# Shaping an antibody against a yeast TPR protein

The target was the TPR repeat-containing protein associated with Hsp90, from Saccharomyces cerevisiae: SQFEKQKEQGNSLFKQGLYREAVHCYDQLITAQPQNPVGYSNKAMALIKLGEYTQAIQMCQQGLRYTSTAEHVAIRSKLQYRLELAQGAVGSVQIPVVEVDELPEGYDRS

The starting binder was an antibody Fv: VH: QVQLVQSGAEVKKPGASVKVSCKGSGYNIRIHFMHWVRQAPGQRLEWIGEILALIDSTKYNQKFKGRVTLTVDISASTAYMELSSLRSEDTAVYYCARPDYRINALIWGQGTLVTVSS VL: DVVMTQSPLSLPVTPGEPASISCRSSQSLLDSDGYNFLNWYLQKPGQSPQLLIYGASNRASGVPDRFSGSGSGTDFTLKISRVEAEDVGVYYCMQVFGIPLTFGQGTKVEIK

Backbone model:
Amino acid sequence: SQFEKQKEQGNSLFKQGLYREAVHCYDQLITAQPQNPVGYSNKAMALIKLGEYTQAIQMCQQGLRYTSTAEHVAIRSKLQYRLELAQGAVGSVQIPVVEVDELPEGYDRS
Amino acid sequence: QVQLVQSGAEVKKPGASVKVSCKGSGYNIRIHFMHWVRQAPGQRLEWIGEILALIDSTKYNQKFKGRVTLTVDISASTAYMELSSLRSEDTAVYYCARPDYRINALIWGQGTLVTVSS
Amino acid sequence: DVVMTQSPLSLPVTPGEPASISCRSSQSLLDSDGYNFLNWYLQKPGQSPQLLIYGASNRASGVPDRFSGSGSGTDFTLKISRVEAEDVGVYYCMQVFGIPLTFGQGTKVEIK
Repeated sequence: SQFEKQKEQGNSLFKQGLYREAVHCYDQLITAQPQNPVGYSNKAMALIKLGEYTQAIQMCQQGLRYTSTAEHVAIRSKLQYRLELAQGAVGSVQIPVVEVDELPEGYDRS
Repeated sequence: QVQLVQSGAEVKKPGASVKVSCKGSGYNIRIHFMHWVRQAPGQRLEWIGEILALIDSTKYNQKFKGRVTLTVDISASTAYMELSSLRSEDTAVYYCARPDYRINALIWGQGTLVTVSS
Repeated sequence: DVVMTQSPLSLPVTPGEPASISCRSSQSLLDSDGYNFLNWYLQKPGQSPQLLIYGASNRASGVPDRFSGSGSGTDFTLKISRVEAEDVGVYYCMQVFGIPLTFGQGTKVEIK
């Protein structure tokens, strides 16, 4: 689908370290499906990579509102992780965020 | 380290209400889901509901609709479960539990026995 | 709601012998990344449930290697290679795929 193609394009940009470009793609997902938490989850991670933690927190809050029953528990975990990461970074005035080589278990490939 | 410490055992009469507390430490209660689960004698564990203070979200098992209220006092780092119109069938151990998102499992409180007897 | 069905419900064992517990879910617990949202707990008398296995097959910290989990999708198995006296209690499978969170009936393991 077009949604899946846009998601894959955003994820490819993310893998290349082109995080601002990835955010643009994920914004398209949110525009296409504003009640689907996937766009919010992916955008939050890209914003974290850009050091835009306040905006990442907002994306996590919005995404969590659209998690529902069964299919969305995995997305809750991703949103929860990203929220905790961004909240910690906002509270840390002088400590640079050190990027790890691997994403956490349960990272959404979609 | 994350710890969940619950209030003590309670004995109640039918028709009364009970409010069980769950004090969380070692984490930010505002941004984590808190689940409530109970176990009646000889029965399986049963989910009561969940709350996330960050977004003012509560969800309840339909079995308890209208009788259960979940709240969080962020400043006290304490979650509460209130169950009203108690019946003898509500006799159970009540647990609070917080997800550990890294392993998708629960961190449990020690449990609170609520006994409802006439 | 996802229905979790365990068998057997009662499992008397002789110490040193193996034990096997089956858990079936009414819906697949497997996500698109290949993760199974199925956990196993042991509840000893008078205690809170203790996590044994998460993600169907991963031992929790401090759990002896005689415990192992397997299966995927809707069919899961917990095995104890050699039952010890401290393994007595009720074993539950639990799905964490969605709310309401649901549990199996429990399997009471006891020394015969």

Binder residues carry H: or L: for the heavy or light chain, numbered sequentially along each, and target residues have no prefix. All structures and outcomes here were computed, not measured.

The site was mostly helical, running from about I57 to Q87 with a loop in the middle. In the starting model, CDR-H2 lay against Q61, L64, R65 and L83, while H:E50 formed a salt bridge with R76 and H:F33 rested against the same arginine. H:I31, H:Y101 and H:N104 covered the stretch from S77 to E84, and the light chain reached A70 and A74.

## 1. H:F33->I

With H:F33->I, the binder was predicted to hold the target less firmly. This CDR-H1 position traded its packing against R76 for contact with Q80. A flat ring can lie along an arginine in a way that branched isoleucine cannot, which may explain the loss. The starting design stayed.

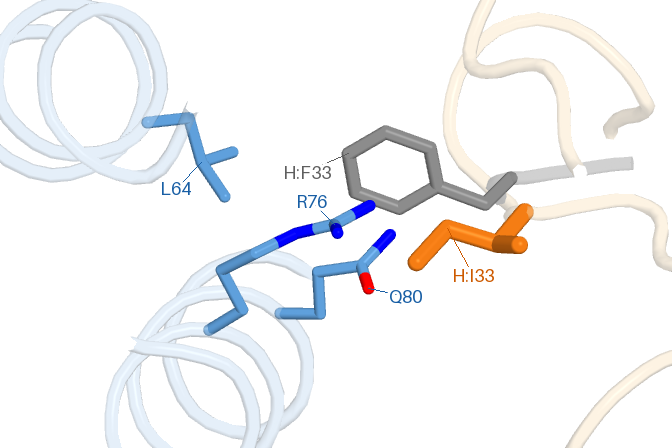
H:F33->I, with the old side chain in gray, the new one in orange, and target residues L64, R76 and Q80 in blue. Only one of the repeated predictions is pictured each time, with dashes for its possible hydrogen bonds; the discussion ignores those that don't recur across predictions.

## 2. H:H32->N/H:Y101->E/L:F97->M

H:H32->N/H:Y101->E/L:F97->M seemed to diminish predicted affinity sharply, and the mutant was dropped. Previously, H:Y101 in CDR-H3 had covered S77, Q80 and Y81, L:F97 had met A70, and H:H32 had grazed Q80 and E84. The mutant could not be placed reliably on the target. Glutamate might have been repelled by nearby E84, but no single change could be blamed.

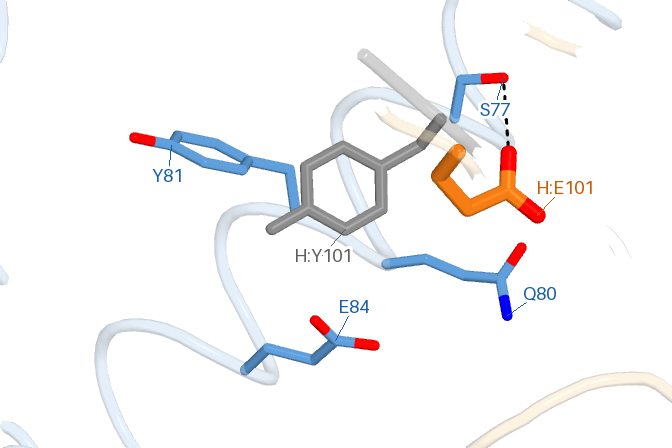
H:Y101->E, shown with S77, Q80, Y81 and E84.

## 3. L:S32->L

For the L:S32->L mutant, computed affinity held steady. Neither serine nor leucine made lasting contact from this CDR-L1 position, so the added hydrophobic surface probably had nothing to bury itself against. Serine was retained.

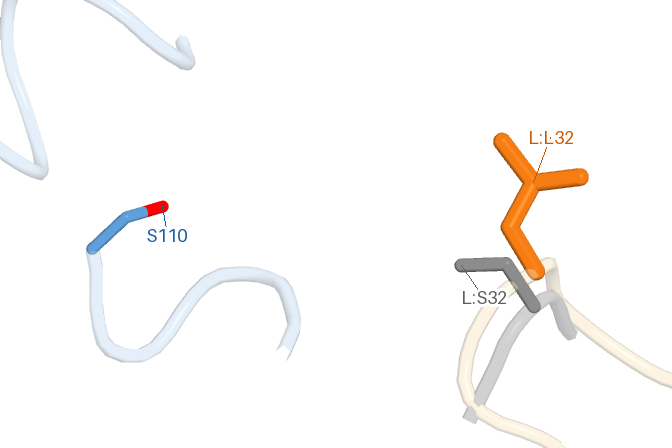
L:S32->L, shown with the target's S110.

## 4. H:M34->Q/H:I55->V/L:G98->S

H:M34->Q/H:I55->V/L:G98->S was modelled as about as effective a binder as the best design so far. In CDR-H2, the shorter valine kept the packing and backbone hydrogen bond to R65 but no longer reached Q61 or L64. L:S98 took over A70 from L:F97, and position H:34 had no steady contact either way. Small gains and losses may have cancelled, and none of the changes was kept.

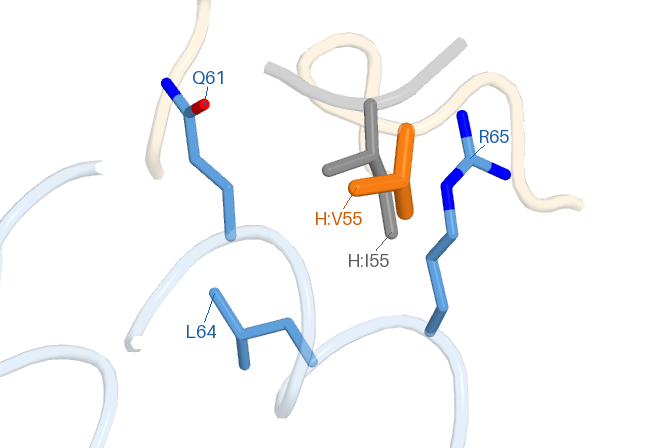
H:I55->V, shown with Q61, L64 and R65.

## 5. H:Y101->L

With H:Y101->L, predicted binding came out about equal to the best design so far. Leucine held on to Q80 but gave up S77 and Y81, while packing appeared elsewhere, including H:I31 against Q87. The ring was apparently dispensable when another hydrophobic side chain stood in. Tyrosine stayed.

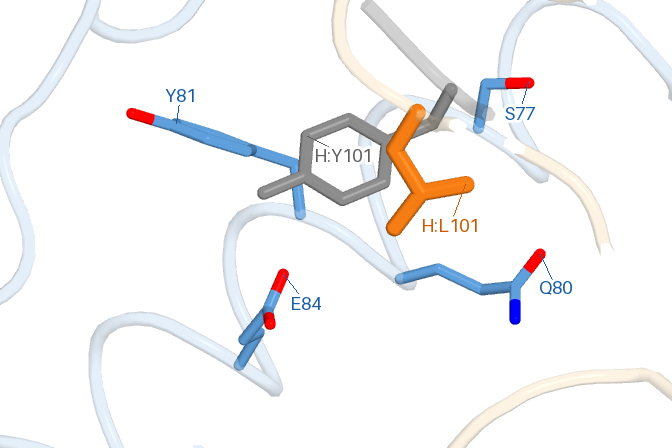
H:Y101->L, shown with S77, Q80, Y81 and E84.

## 6. H:I55->E

With H:I55->E, the modelled binder held the target less firmly. Glutamate formed a salt bridge with R65, but lost the backbone hydrogen bond to it and the packing against Q61 and L64. The valine mutant had tolerated losing that packing, so the missing hydrogen bond or the cost of stripping water from a charge seemed likelier causes. The change was discarded.

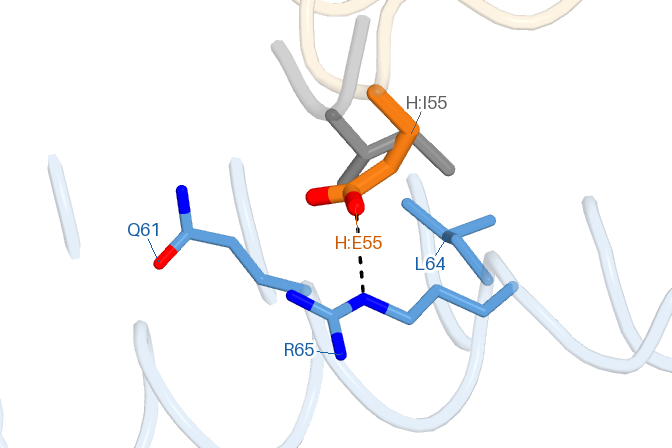
H:I55->E, shown with Q61, L64 and R65.

## 7. H:K59->A/L:F97->L

H:K59->A/L:F97->L appeared to leave computed affinity intact. The CDR-H2 lysine had only brushed S68, so alanine had little to lose, and leucine in CDR-L3 met A70 as phenylalanine had. A partner as small as A70 probably needed no large ring. Neither change was carried forward.

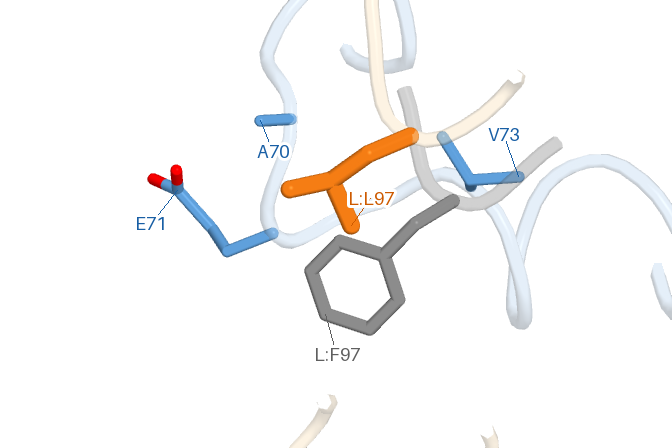
L:F97->L, shown with A70, E71 and V73.

## 8. H:F33->Y/H:L54->F

For the H:F33->Y/H:L54->F mutant, predicted affinity improved. H:Y33 kept a ring against R76 and also reached Q80. In CDR-H2, leucine had touched Q61 and L83, whereas H:F54 added I57, L64 and a backbone hydrogen bond to Q61. The larger side chain plausibly filled this mostly hydrophobic patch more completely, although the changes were not tested apart. Both entered the best design so far.

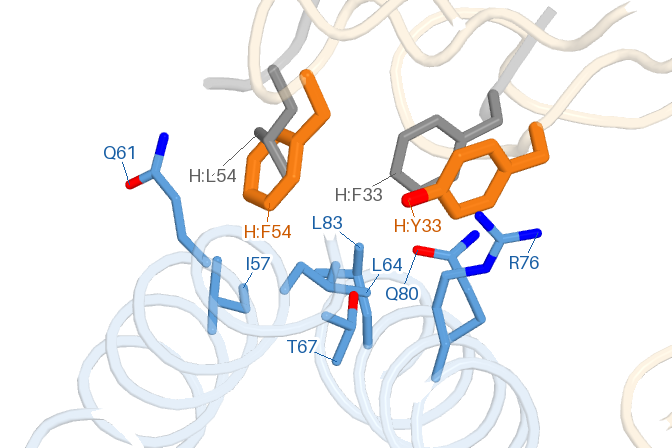
H:L54->F and H:F33->Y, shown with I57, Q61, L64, R76, Q80 and L83.

## 9. H:I31->L/H:E50->D/H:F54->K

H:I31->L/H:E50->D/H:F54->K was predicted to be a far weaker binder than the best design so far, and was rejected. No trustworthy pose emerged, leaving only the old contacts as clues. H:I31 had sat against L83 and Q87. Lysine put a charge where H:F54 had met I57, L64 and L83, and aspartate may have been too short to preserve the salt bridge to R76.

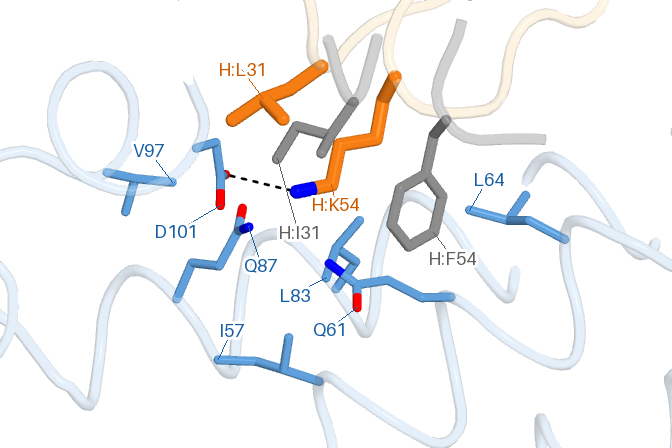
H:I31->L and H:F54->K, shown with I57, Q61, L64, L83 and Q87.

## 10. H:I31->L/H:Y33->F

With H:I31->L/H:Y33->F, computed binding came out level with the best design so far. Leucine reproduced isoleucine's backbone hydrogen bond to Q80 and its packing against L83 and Q87. Phenylalanine kept R76 but let go of Q80. This hinted that H:F54 mattered more than the tyrosine hydroxyl in mutant 8, and that H:L31 was not the main problem in mutant 9. Neither change was adopted.

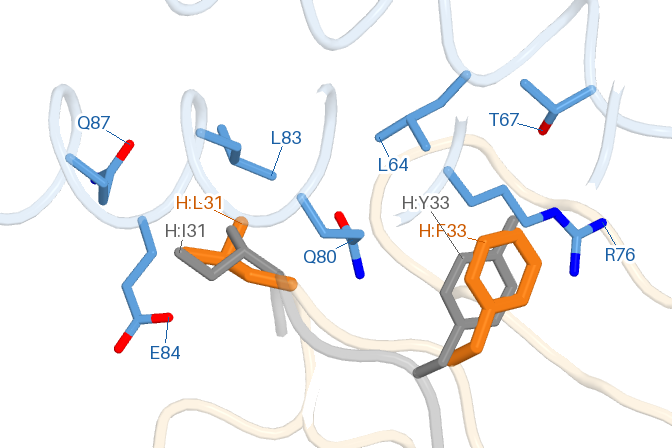
H:I31->L and H:Y33->F, shown with R76, Q80, L83 and Q87.

## 11. H:A105->S/L:Y35->N/L:F97->L

With H:A105->S/L:Y35->N/L:F97->L, the binder was expected to hold the target just as firmly. In CDR-L1, L:N35 replaced packing against R109 with a hydrogen bond, and in CDR-L3, L:L97 settled onto A70. Position H:105 stayed out of steady contact. The heavy chain gained hydrogen bonds to R65, R76 and E84 but lost those to Q80, apparently an even trade. The mutant was set aside.

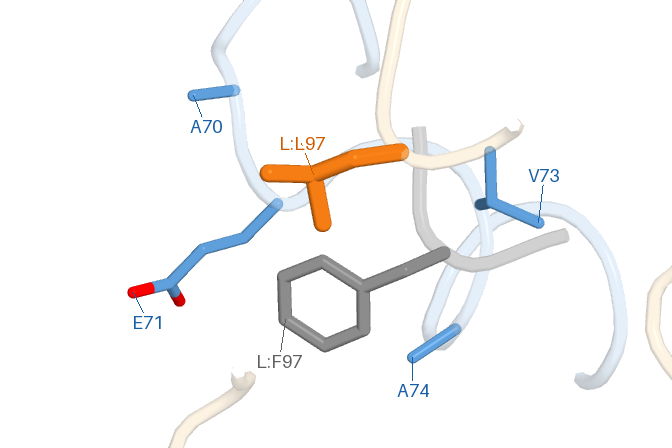
L:F97->L, shown with A70, E71, V73 and A74.

## 12. H:Y33->Q

H:Y33->Q seemed to diminish modelled affinity. Glutamine only skimmed R76 and Q80, where tyrosine had pressed against both, and the salt bridge from H:E50 to R76 disappeared. Together with mutant 1, this suggested that an aromatic ring here supported the arginine, perhaps helping to position it for its charged partner. Tyrosine remained.

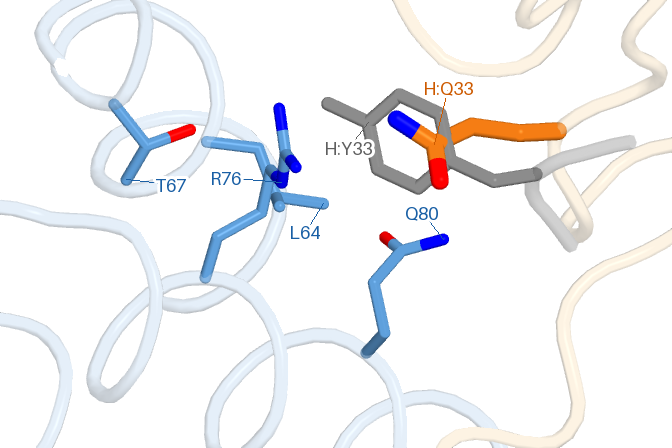
H:Y33->Q, shown with L64, T67, R76 and Q80.

## 13. H:P99->F

For the H:P99->F mutant, computed affinity improved. Proline had made no stable contact from the base of CDR-H3, and phenylalanine only grazed S77 and Q80, so direct contacts did not explain the gain. Replacing a rigid proline may have let the loop adjust, since H:Y101 switched its hydrogen bond from Q80 to E84. The change was carried forward.

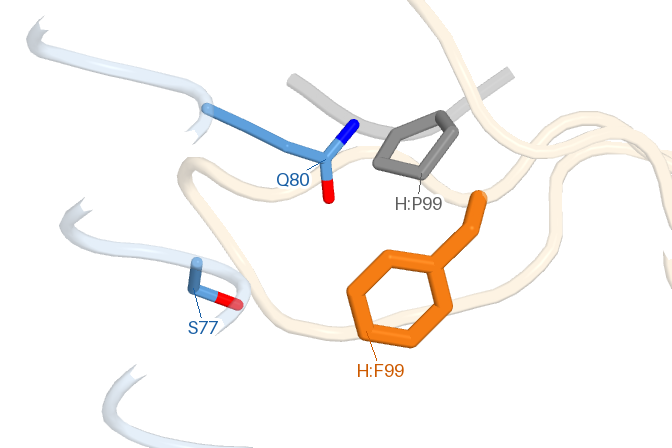
H:P99->F, shown with S77 and Q80.

## 14. L:L30->V

L:L30->V was predicted to bind about as effectively as the best design so far. Neither side chain engaged the target steadily from this CDR-L1 position. New hydrogen bonds elsewhere, to E84 and S110, came with L:D33 approaching the similarly charged D108. Leucine stayed.

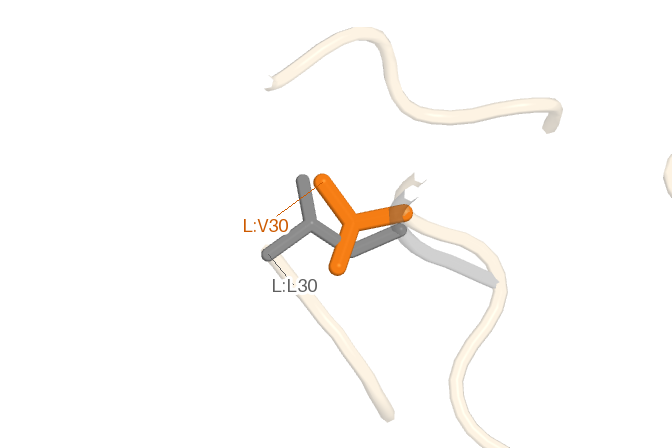
L:L30->V, with the old binder overlaid on the new pose and no target residue near enough to draw.

## 15. H:I103->T/L:P100->S/L:L101->Y

With H:I103->T/L:P100->S/L:L101->Y, predicted binding came out slightly stronger than for the best design so far. None of the old residues had steadily touched the target, and of the new ones only L:Y101 did, hydrogen bonding to R76 from CDR-L3. Tyrosine's reach and hydroxyl offered a plausible explanation, though the other changes could have helped through loop shape. H:K59 also came near R76, a potentially repulsive pairing. All three changes were kept.

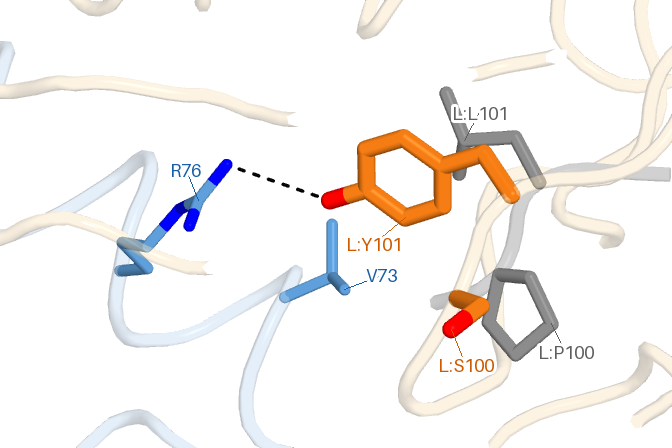
L:L101->Y and L:P100->S, shown with V73 and R76.

## 16. H:E50->D/H:Y101->K

With H:E50->D/H:Y101->K, the binder was predicted to hold the target far less firmly, and the mutant was dropped. Its placement was too uncertain to read contacts from. The changes put at risk both the R76 salt bridge and tyrosine's contacts with S77, Q80, Y81 and E84. Aspartate at H:50 and a charge at H:101 had each accompanied an earlier large loss, but neither was tested alone.

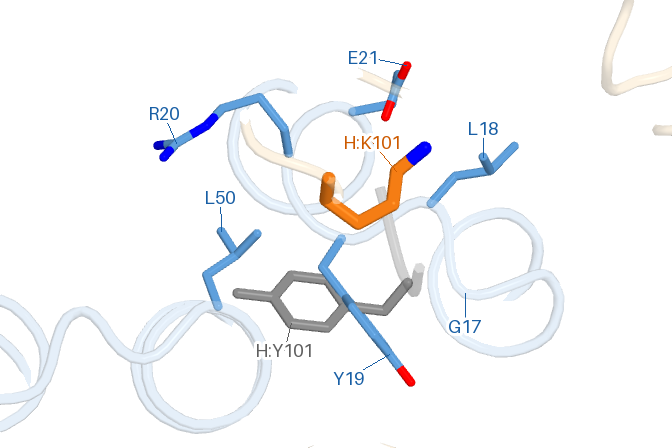
H:Y101->K, with the old binder overlaid on the new pose, shown with G17, L18, Y19, R20, E21 and L50.

## 17. H:H32->Y/H:L52->I/H:R102->N

H:H32->Y/H:L52->I/H:R102->N seemed to leave predicted affinity intact. In CDR-H1, H:Y32 kept histidine's hydrogen bond to E84 and added packing, while in CDR-H3, H:N102 gave up arginine's salt bridge to the same residue. H:I52 lost only a faint touch on L64. The effects around E84 may have offset each other, and the changes were not kept.

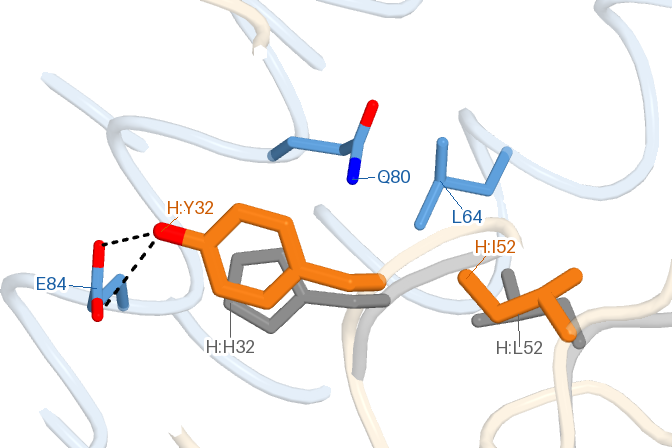
H:H32->Y and H:L52->I, shown with L64, Q80 and E84.

## The final design and what the target wants

The best design overall was mutant 15, which carried H:F33->Y/H:L54->F/H:P99->F/H:I103->T/L:P100->S/L:L101->Y. It was predicted to bind far better than the start, with a confidently modelled interface.

Final sequence: VH: QVQLVQSGAEVKKPGASVKVSCKGSGYNIRIHYMHWVRQAPGQRLEWIGEILAFIDSTKYNQKFKGRVTLTVDISASTAYMELSSLRSEDTAVYYCARFDYRTNALIWGQGTLVTVSS VL: DVVMTQSPLSLPVTPGEPASISCRSSQSLLDSDGYNFLNWYLQKPGQSPQLLIYGASNRASGVPDRFSGSGSGTDFTLKISRVEAEDVGVYYCMQVFGISYTFGQGTKVEIK

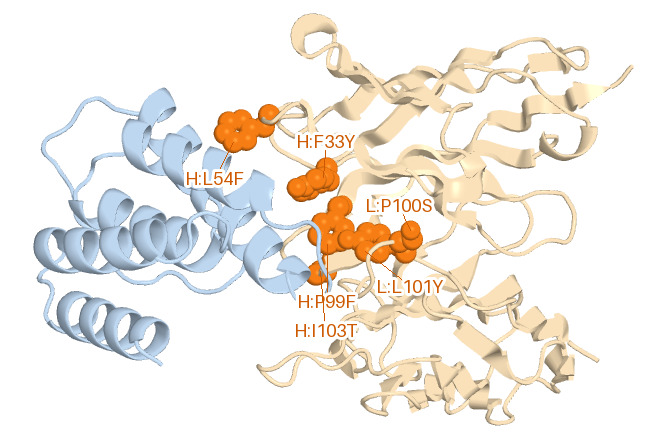
The final complex, with the target in pale blue, the binder in pale orange, and side chains that differ from the start as orange spheres.

Around R76, the predictions favored an aromatic ring at H:33, glutamate at H:50 for the salt bridge and, more tentatively, a hydrogen-bonding tyrosine at L:101. For the patch formed by I57, Q61, L64 and L83, they favored a large hydrophobic side chain such as phenylalanine at H:54, beside a branched nonpolar residue at H:55 against R65.

From S77 to E84, they favored tyrosine or leucine at H:101 and phenylalanine over proline at H:99, with H:N104 bonding to S77 and polar partners such as H:H32 and H:R102 meeting E84. Changes in CDR-L1 made little difference.

The predictions argued against removing the ring at H:33 or placing glutamate at H:55, even for a new salt bridge. On the less direct evidence of combined changes, they also discouraged shortening H:E50 and putting a charge at H:54 or H:101.